A glycine in a loop, just past two helical leucines, marks a patch on ATP synthase subunit F from Thermoproteota where greasy side chains mingle with arginines. What does a nanobody need to settle here?

Target sequence: MAARRVVVVADTYTVYAFRLLGVEGYSVNSPREAARVVESLIPREDVGLVLLSAEYFDEAREAVDRFRRARSDAVIARLPTVREPGRPMDVQRELLRALGMG

Starting nanobody: QVQLQESGGGLVQAGGSLRLSCAASGQTSSINSMGWFRQAPGKEREFVALISLSSGKTYYADSVQGRFTISRDNAETTVYLQMNSLKPEDTAVYYCAAFVIRRGPIVGLTFYWGQGTQVTVSS

Modelled complex:
């Protein structure tokens, strides 16, 4: 059995938080950037799960659909945006929540 | 490394039940959570259920909420998926997954798939 990687595509703050758990992250600032990153992940056969920020998911839908068609062995899921001033992000909770929203 | 072995799949009539098992072996103390994904023919692999091995908290896809229950064996690294009120759309290969967080100079989140077990729900 081969180990698979989890990758997050989101805003910089979210990416930084996930990196503390060792999740490979790509910081993006627009739906176009998000779409380009998602497409660049298609040939990454070591990637099994992509978490894409919910704020970009719908506008990057063409790229998401392309990923899904090309990578039936992988999952791309929405990552809900949680912004609570003065509170650090609970990354493990958000990972599990994203998996449950799929 | 981690190895996963699924069992319990089979053929069942709609409305029936099955219980899937996944036994983990190898470096199992490093596993943070375990769960199940499924893949129907011609469809993408999708999330089904997940359990945190540290907290016991469970998560389910909307499509299975209330019908499926994930649980774990306290004595061994084994998780179960109790599937009740099965529907033809539940027909798929079910894959066990284990998520591992490595600590150290190179921190990484990886996961492992099992080989899958076929579940077929006939109408």
């Amino acid at each position: 059995m081969a180990a698979r990687r989890v990758v997050v595509v989101a805003d910089t703050y979210t990416v930084y938080a996930f990196r503390l758990l060792g999740v490979e992250g790509y910081s993006v600032n627009s739906p176009r950037e998000a779409a380009r990153v998602v497409e660049s992940l298609i040939p990454r056969e070591d990637v099994g799960l992509v978490l894409l920020s919910a704020e970009y998911f719908d506008e990057a839908r063409e790229a998401v659909d392309r990923f899904r068609r090309a990578r039936s062995d992988a999952v791309i899921a929405r990552l809900p945006t949680v912004r609570e001033p003065g509170r650090p992000m609970d990354v493990q909770r958000e990972l599990l929540r994203a998996l449950g929203m799929g | 490394q981690v190895q996963l072995q699924e069992s319990g799949g089979g053929l069942v009539q709609a409305g029936g039940s099955l219980r899937l098992s996944c036994a983990a072996s190898g470096q199992t103390s490093s596993i943070n959570s375990m769960g199940w994904f499924r893949q129907a023919p011609g469809k993408e692999r999708e999330f089904v259920a997940l359990i945190s091995l540290s907290s016991g908290k469970t998560y389910y896809a909307d499509s299975v909420q209330g019908r499926f229950t994930i649980s774990r064996d306290n004595a061994e690294t084994t998780v179960y998926l109790q599937m009740n009120s099965l529907k033809p759309e539940d027909t798929a290969v079910y894959y066990c997954a284990a998520f591992v967080i490595r600590r150290g100079p190179i921190v990484g989140l990886t996961f492992y798939w099992g080989q899958g077990t076929q579940v077929t729900v006939s109408s």

Every structure and binding outcome here is computed rather than measured. Numbering runs sequentially along each chain, not by an antibody scheme. Each design edits the parent, the best binder so far, which stays until something beats it.

## Design 1: A CDR3 glycine

Problem: The starting nanobody has no reliable placement on the target. Is complex formation favoured or disfavoured by G to T at position 108?

Solution: Favoured, in the prediction, and this becomes the parent. T108 only grazes target G22, so it may help by restricting a flexible loop.

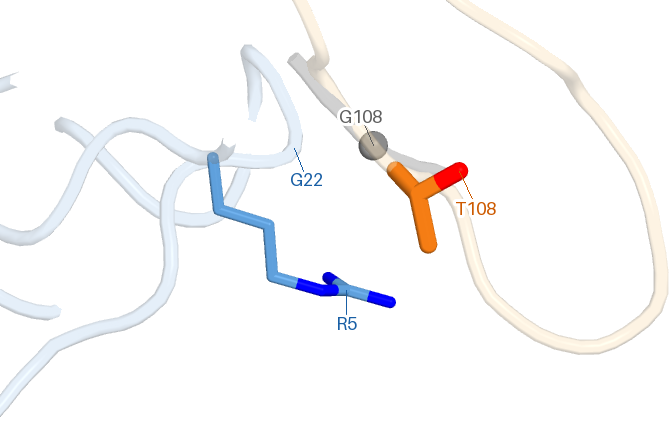
G to T at position 108 near target R5 and G22, with the old residue gray, the new orange and the target blue. Dashes in these pictures mark polar contacts in a single prediction; the text goes by what most predictions agree on, which may be fewer bonds.

## Design 2: Aliphatic side chains

Problem: Binder L50 touches target L96, V107 touches target L21, and L109 meets target V6, L21 and V23. Are L to F at position 50, V to Q at 107 and L to H at 109 expected to enhance or reduce affinity?

Solution: Expected to reduce it, with no reliable placement. Polar side chains may suit this greasy patch poorly, though no edit is isolated.

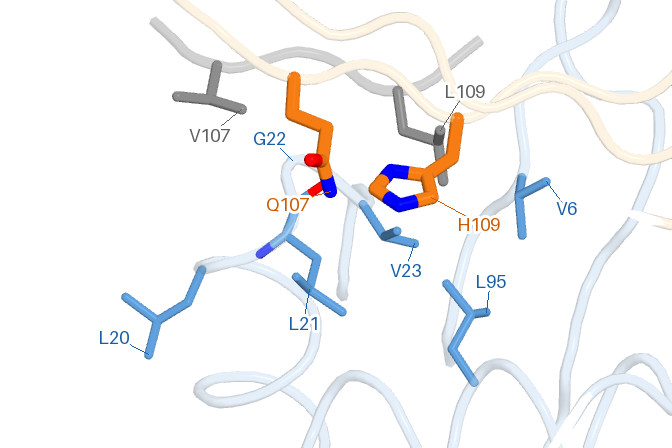
L to H at position 109 and V to Q at 107, near target V6, L21 and V23.

## Design 3: A larger ring

Problem: In CDR3, F111 shares a backbone hydrogen bond with target R4 and lies against R4, R5, V6, G48 and L49. What is the predicted effect of F to W at position 111?

Solution: Negative, and strongly so. No convincing complex emerges, perhaps because tryptophan is too bulky beside these strands.

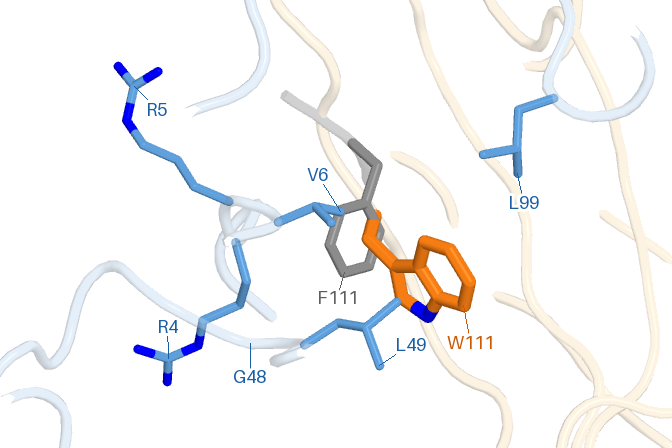
F to W at position 111, near target R4, V6 and L49.

## Design 4: Arginine 102

Problem: R102 in CDR3 has no lasting target contact. Is binding predicted to be better with R to L at position 102?

Solution: No, worse, and the placement becomes uncertain. The contacts do not explain why.

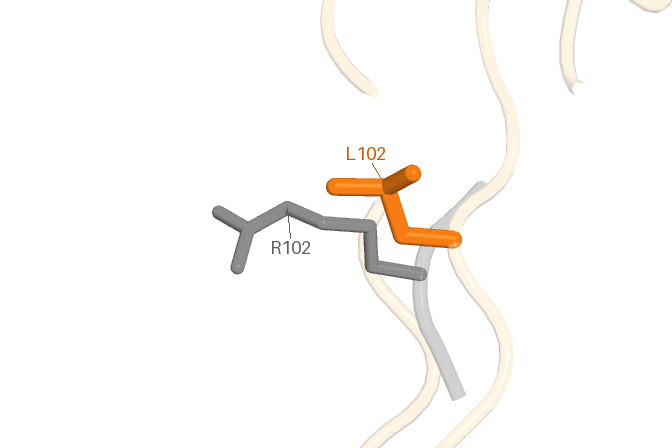
R to L at position 102, with no target residue close enough to show.

## Design 5: Along CDR3

Problem: Binder I101 touches target L21, L109 occupies the greasy patch, and Y112 meets target A2 and A3. What verdict would you give I to Y at position 101, L to S at 109 and Y to P at 112?

Solution: Unfavourable; predicted binding goes down, with no settled complex. Serine may surrender packing, or proline may distort the backbone.

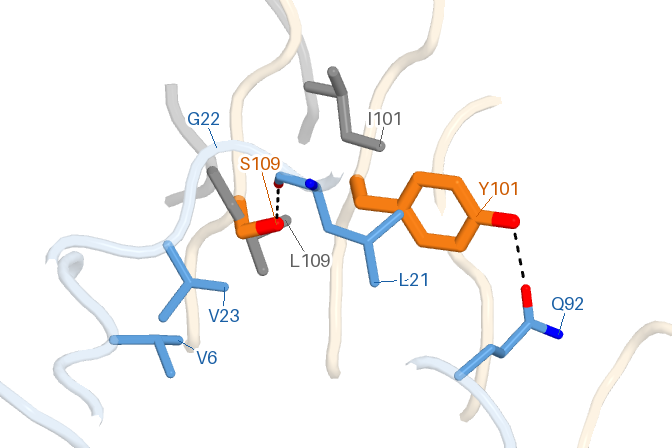
L to S at position 109 and I to Y at 101, near target V6, L21 and V23.

## Design 6: Branching

Problem: Binder T108 grazes target G22, while F111 covers the target strands. Is complex formation favoured or disfavoured by T to S at position 108 with F to I at 111?

Solution: Disfavoured in the model, which finds no dependable arrangement. Isoleucine's branch near the backbone may fit poorly, or serine may loosen the loop.

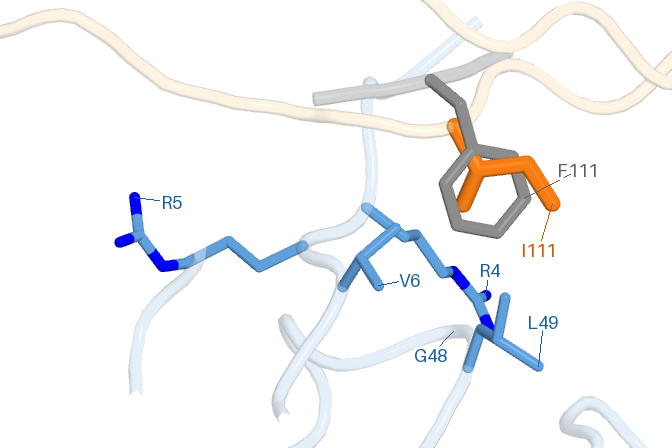
F to I at position 111, near target R4, V6 and L49.

## Design 7: Across the loops

Problem: Binder S33 has no steady partner, Y59 touches target L96, and V107 touches target L21. Are S to V at position 33, Y to F at 59 and V to T at 107 expected to enhance or reduce affinity?

Solution: Expected to reduce it greatly. With no trustworthy complex, the contacts cannot single out a cause.

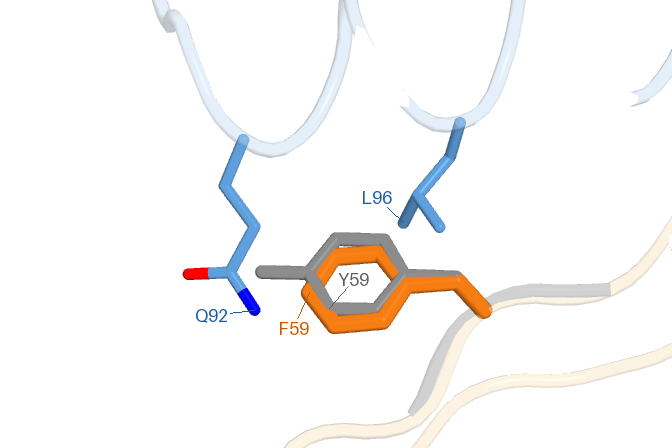
Y to F at position 59, overlaid on the parent's pose near target Q92 and L96.

## Design 8: Redistributing bulk

Problem: N32 in CDR1 brushes target Q92, V107 touches target L21, and F111 covers the target strands. What is the predicted effect of N to W at position 32, V to P at 107 and F to L at 111?

Solution: Positive, and all three carry forward. W32 rests on target Q92, L95 and L96, while P107 skims target L20 and G22. L111 keeps the backbone bond but packs only against target G48. Binder L4, F99 and W113 gain target M1, L95 and V75, respectively. Broader coverage of the helix plausibly helps, though the edits share the credit.

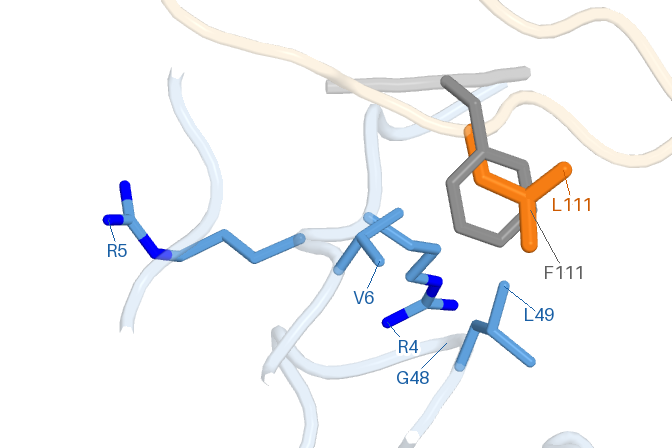
F to L at position 111, near target R4 and G48.

## Design 9: The backbone at 111

Problem: Binder L111 hydrogen-bonds to the backbone of target R4 and touches G48. Is binding predicted to be better with L to P at position 111?

Solution: No, far worse, with no reliable placement. Proline lacks an amide hydrogen and constrains the chain, so it probably disrupts the backbone pairing.

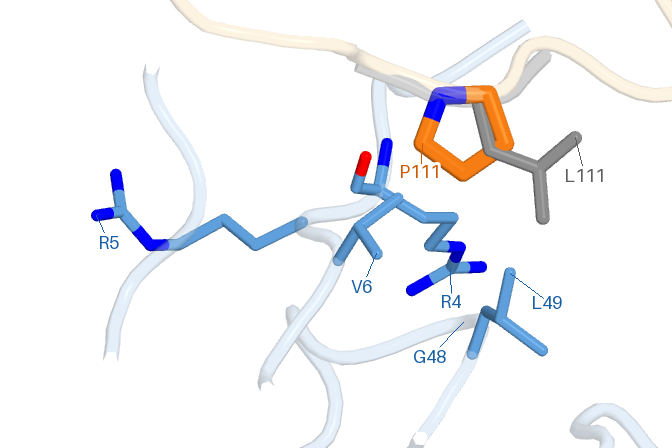
L to P at position 111, overlaid on the parent's pose near target R4 and G48.

## Design 10: Earlier residues revisited

Problem: Binder W32 covers target Q92, L95 and L96, and L111 meets target R4 and G48. What verdict would you give W to N at position 32 with L to F at 111?

Solution: Unfavourable; predicted binding falls sharply. F111 regains wider packing, but N32 only brushes target Q92, and binder F99 loses target L49. P107 remains, so the earlier gain likely depends on W32, L111 or both.

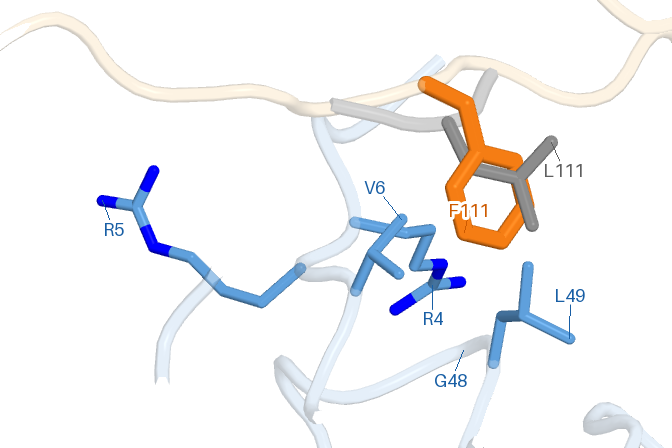
L to F at position 111, near target R4, V6, G48 and L49.

## Design 11: Tyrosines and an acid

Problem: Binder I101, T110 and L111 pack against target L21, A3 and G48, respectively. Is complex formation favoured or disfavoured by I to Y at position 101, T to D at 110 and L to Y at 111?

Solution: Strongly disfavoured, by prediction, with no clear docking. The tyrosines may crowd the interface, though aspartate could contribute.

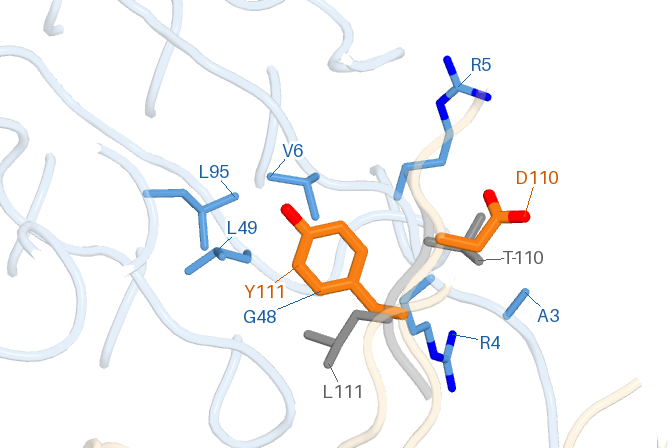
L to Y at position 111 and T to D at 110, overlaid on the parent's pose near target A3, R4 and G48.

## Design 12: Positions 99 and 110

Problem: F99 in CDR3 spans target V6, L49, L95 and L99, while T110 touches target A3. Are F to I at position 99 and T to D at 110 expected to enhance or reduce affinity?

Solution: Expected to reduce it greatly, leaving the placement unresolved. Isoleucine may be too short to bridge strands and helix; aspartate's share is again unknown.

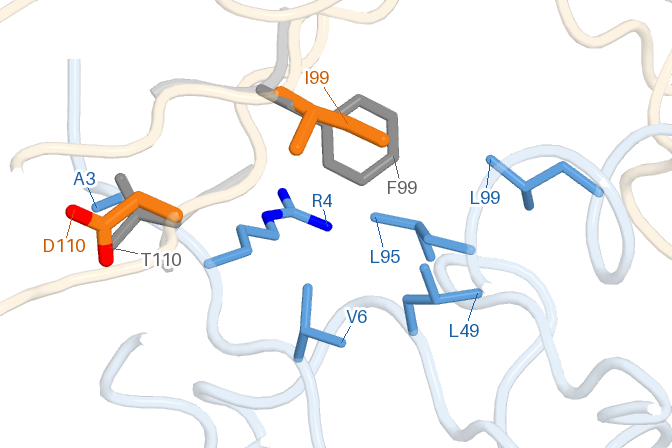
F to I at position 99 and T to D at 110, near target A3, V6, L49 and L95.

## Design 13: Arginine 103

Problem: R103 in CDR3 has no persistent target partner. What is the predicted effect of R to F at position 103?

Solution: Negative. F103 finds no partner either, and binder L4 loses target M1. Any link is probably indirect.

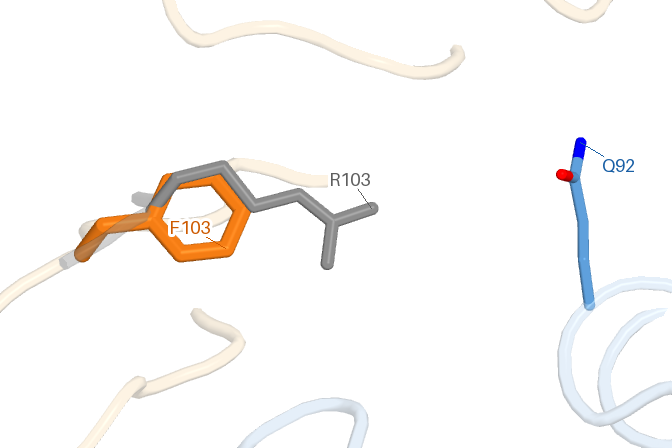
R to F at position 103, near target Q92.

## Design 14: Position 99 alone

Problem: Binder F99 sits among target V6, L49, L95 and L99. Is binding predicted to be better with F to L at position 99?

Solution: No, far worse. The leucine merely grazes target V6, L95 and L99, and binder F37 loses target L99. Greasiness alone seems insufficient without the ring's reach.

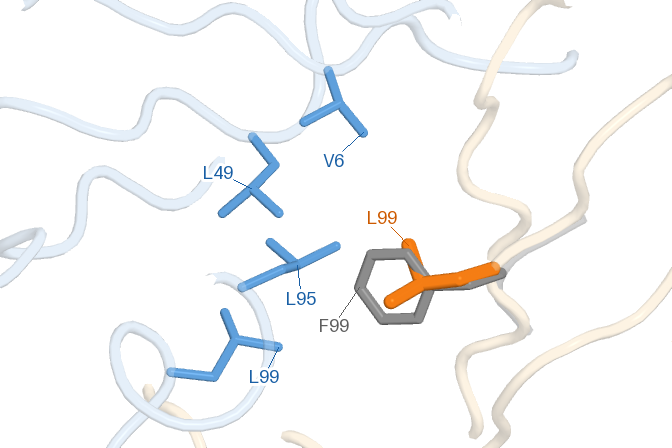
F to L at position 99, near target V6, L49, L95 and L99.

## Design 15: Adjacent edits

Problem: Binder L109 meets target V6, L21 and V23 and pairs with the G22 backbone; T110 touches target A3. What verdict would you give L to P at position 109 with T to R at 110?

Solution: Unfavourable; predicted binding drops steeply, with no credible complex. Proline may break the pairing, and target R4 and R5 may repel arginine.

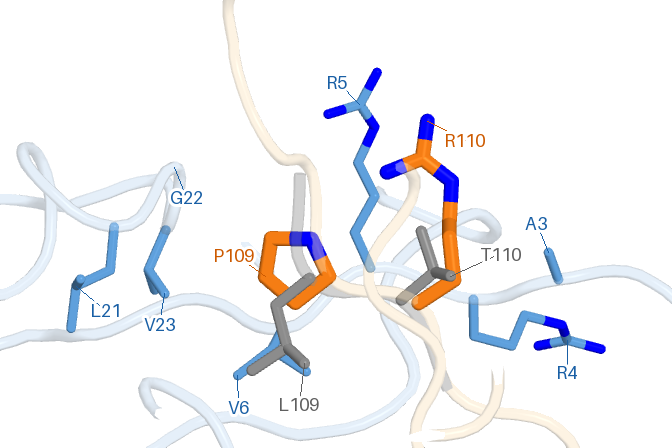
L to P at position 109 and T to R at 110, near target A3, R5 and G22.

## Design 16: Longer side chains

Problem: L50 in CDR2 touches target L96, and T110 touches target A3. Is complex formation favoured or disfavoured by L to M at position 50 with T to E at 110?

Solution: Strongly favoured in the model, and this becomes the parent. Both contacts persist. Binder S33 and F99 gain target L96, and Y59 gains target R97, while binder L4 and W113 lose target M1 and V75. Flexible methionine may let the helix settle closer. Glutamate may suit the arginine-rich surroundings, but it shows no salt bridge, and both designs with the shorter aspartate fare badly alongside other edits. Neither edit can claim the gain alone.

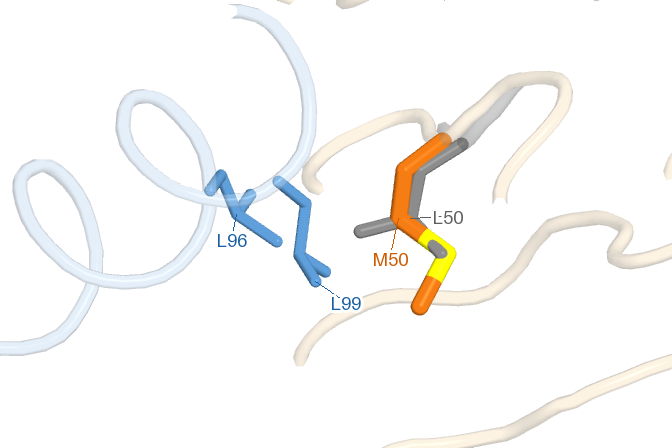
L to M at position 50, near target L96 and L99.

## Design 17: Facing the helix

Problem: Binder S33 and Y59 rest on target L96, S52 grazes it, and Y59 also meets target R97. Are S to G at positions 33 and 52 and Y to R at 59 expected to enhance or reduce affinity?

Solution: Expected to reduce it greatly. Neither glycine holds a contact, binder F99 loses target L96, and R59 lies against the like-charged target R97. Lost packing and repulsion probably combine.

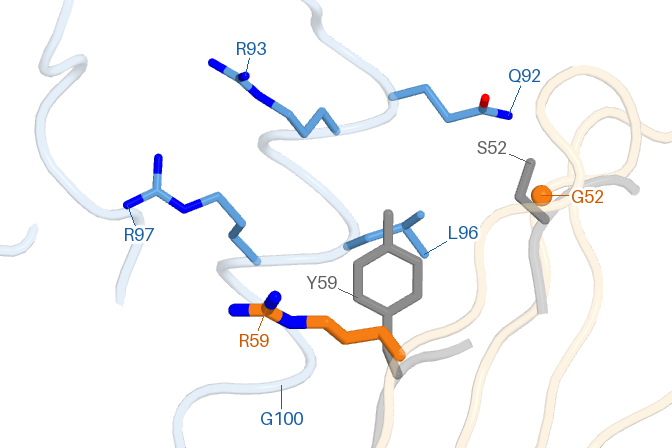
Y to R at position 59 and S to G at 52, near target L96 and R97.

## What this target wants

Design 16 is the best overall, with a confidently modelled interface and far better predicted binding than the start.

Final sequence: QVQLQESGGGLVQAGGSLRLSCAASGQTSSIWSMGWFRQAPGKEREFVAMISLSSGKTYYADSVQGRFTISRDNAETTVYLQMNSLKPEDTAVYYCAAFVIRRGPIPTLELYWGQGTQVTVSS

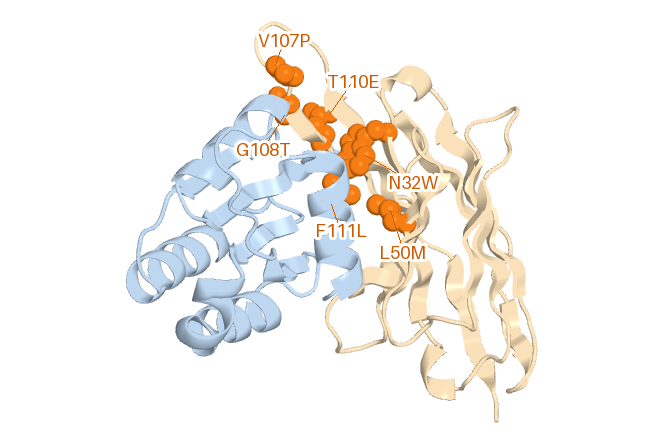
The final complex, with the target pale blue, the binder pale orange and side chains that differ from the start as orange spheres.

The predictions favour a CDR3 with phenylalanine at 99 bridging the target's strands and helix, and leucines at 109 and 111 whose backbones pair with target G22 and R4. Around target L96 they favour close packing from binder W32, S33, M50 and Y59, and beside target A3 a glutamate at 110, although these preferences rest on combined edits.

The framework contributes in the model too: F37 and F47 cover target L99, Q39 and R45 hydrogen-bond to the backbone of target S72, and E44 forms a salt bridge with target R68.

The predictions argue against shrinking binder F99, placing tryptophan or proline at 111, and making R102 or R103 greasy. With less certainty, they also discourage polar residues or proline at 109, and a positive charge facing target R97.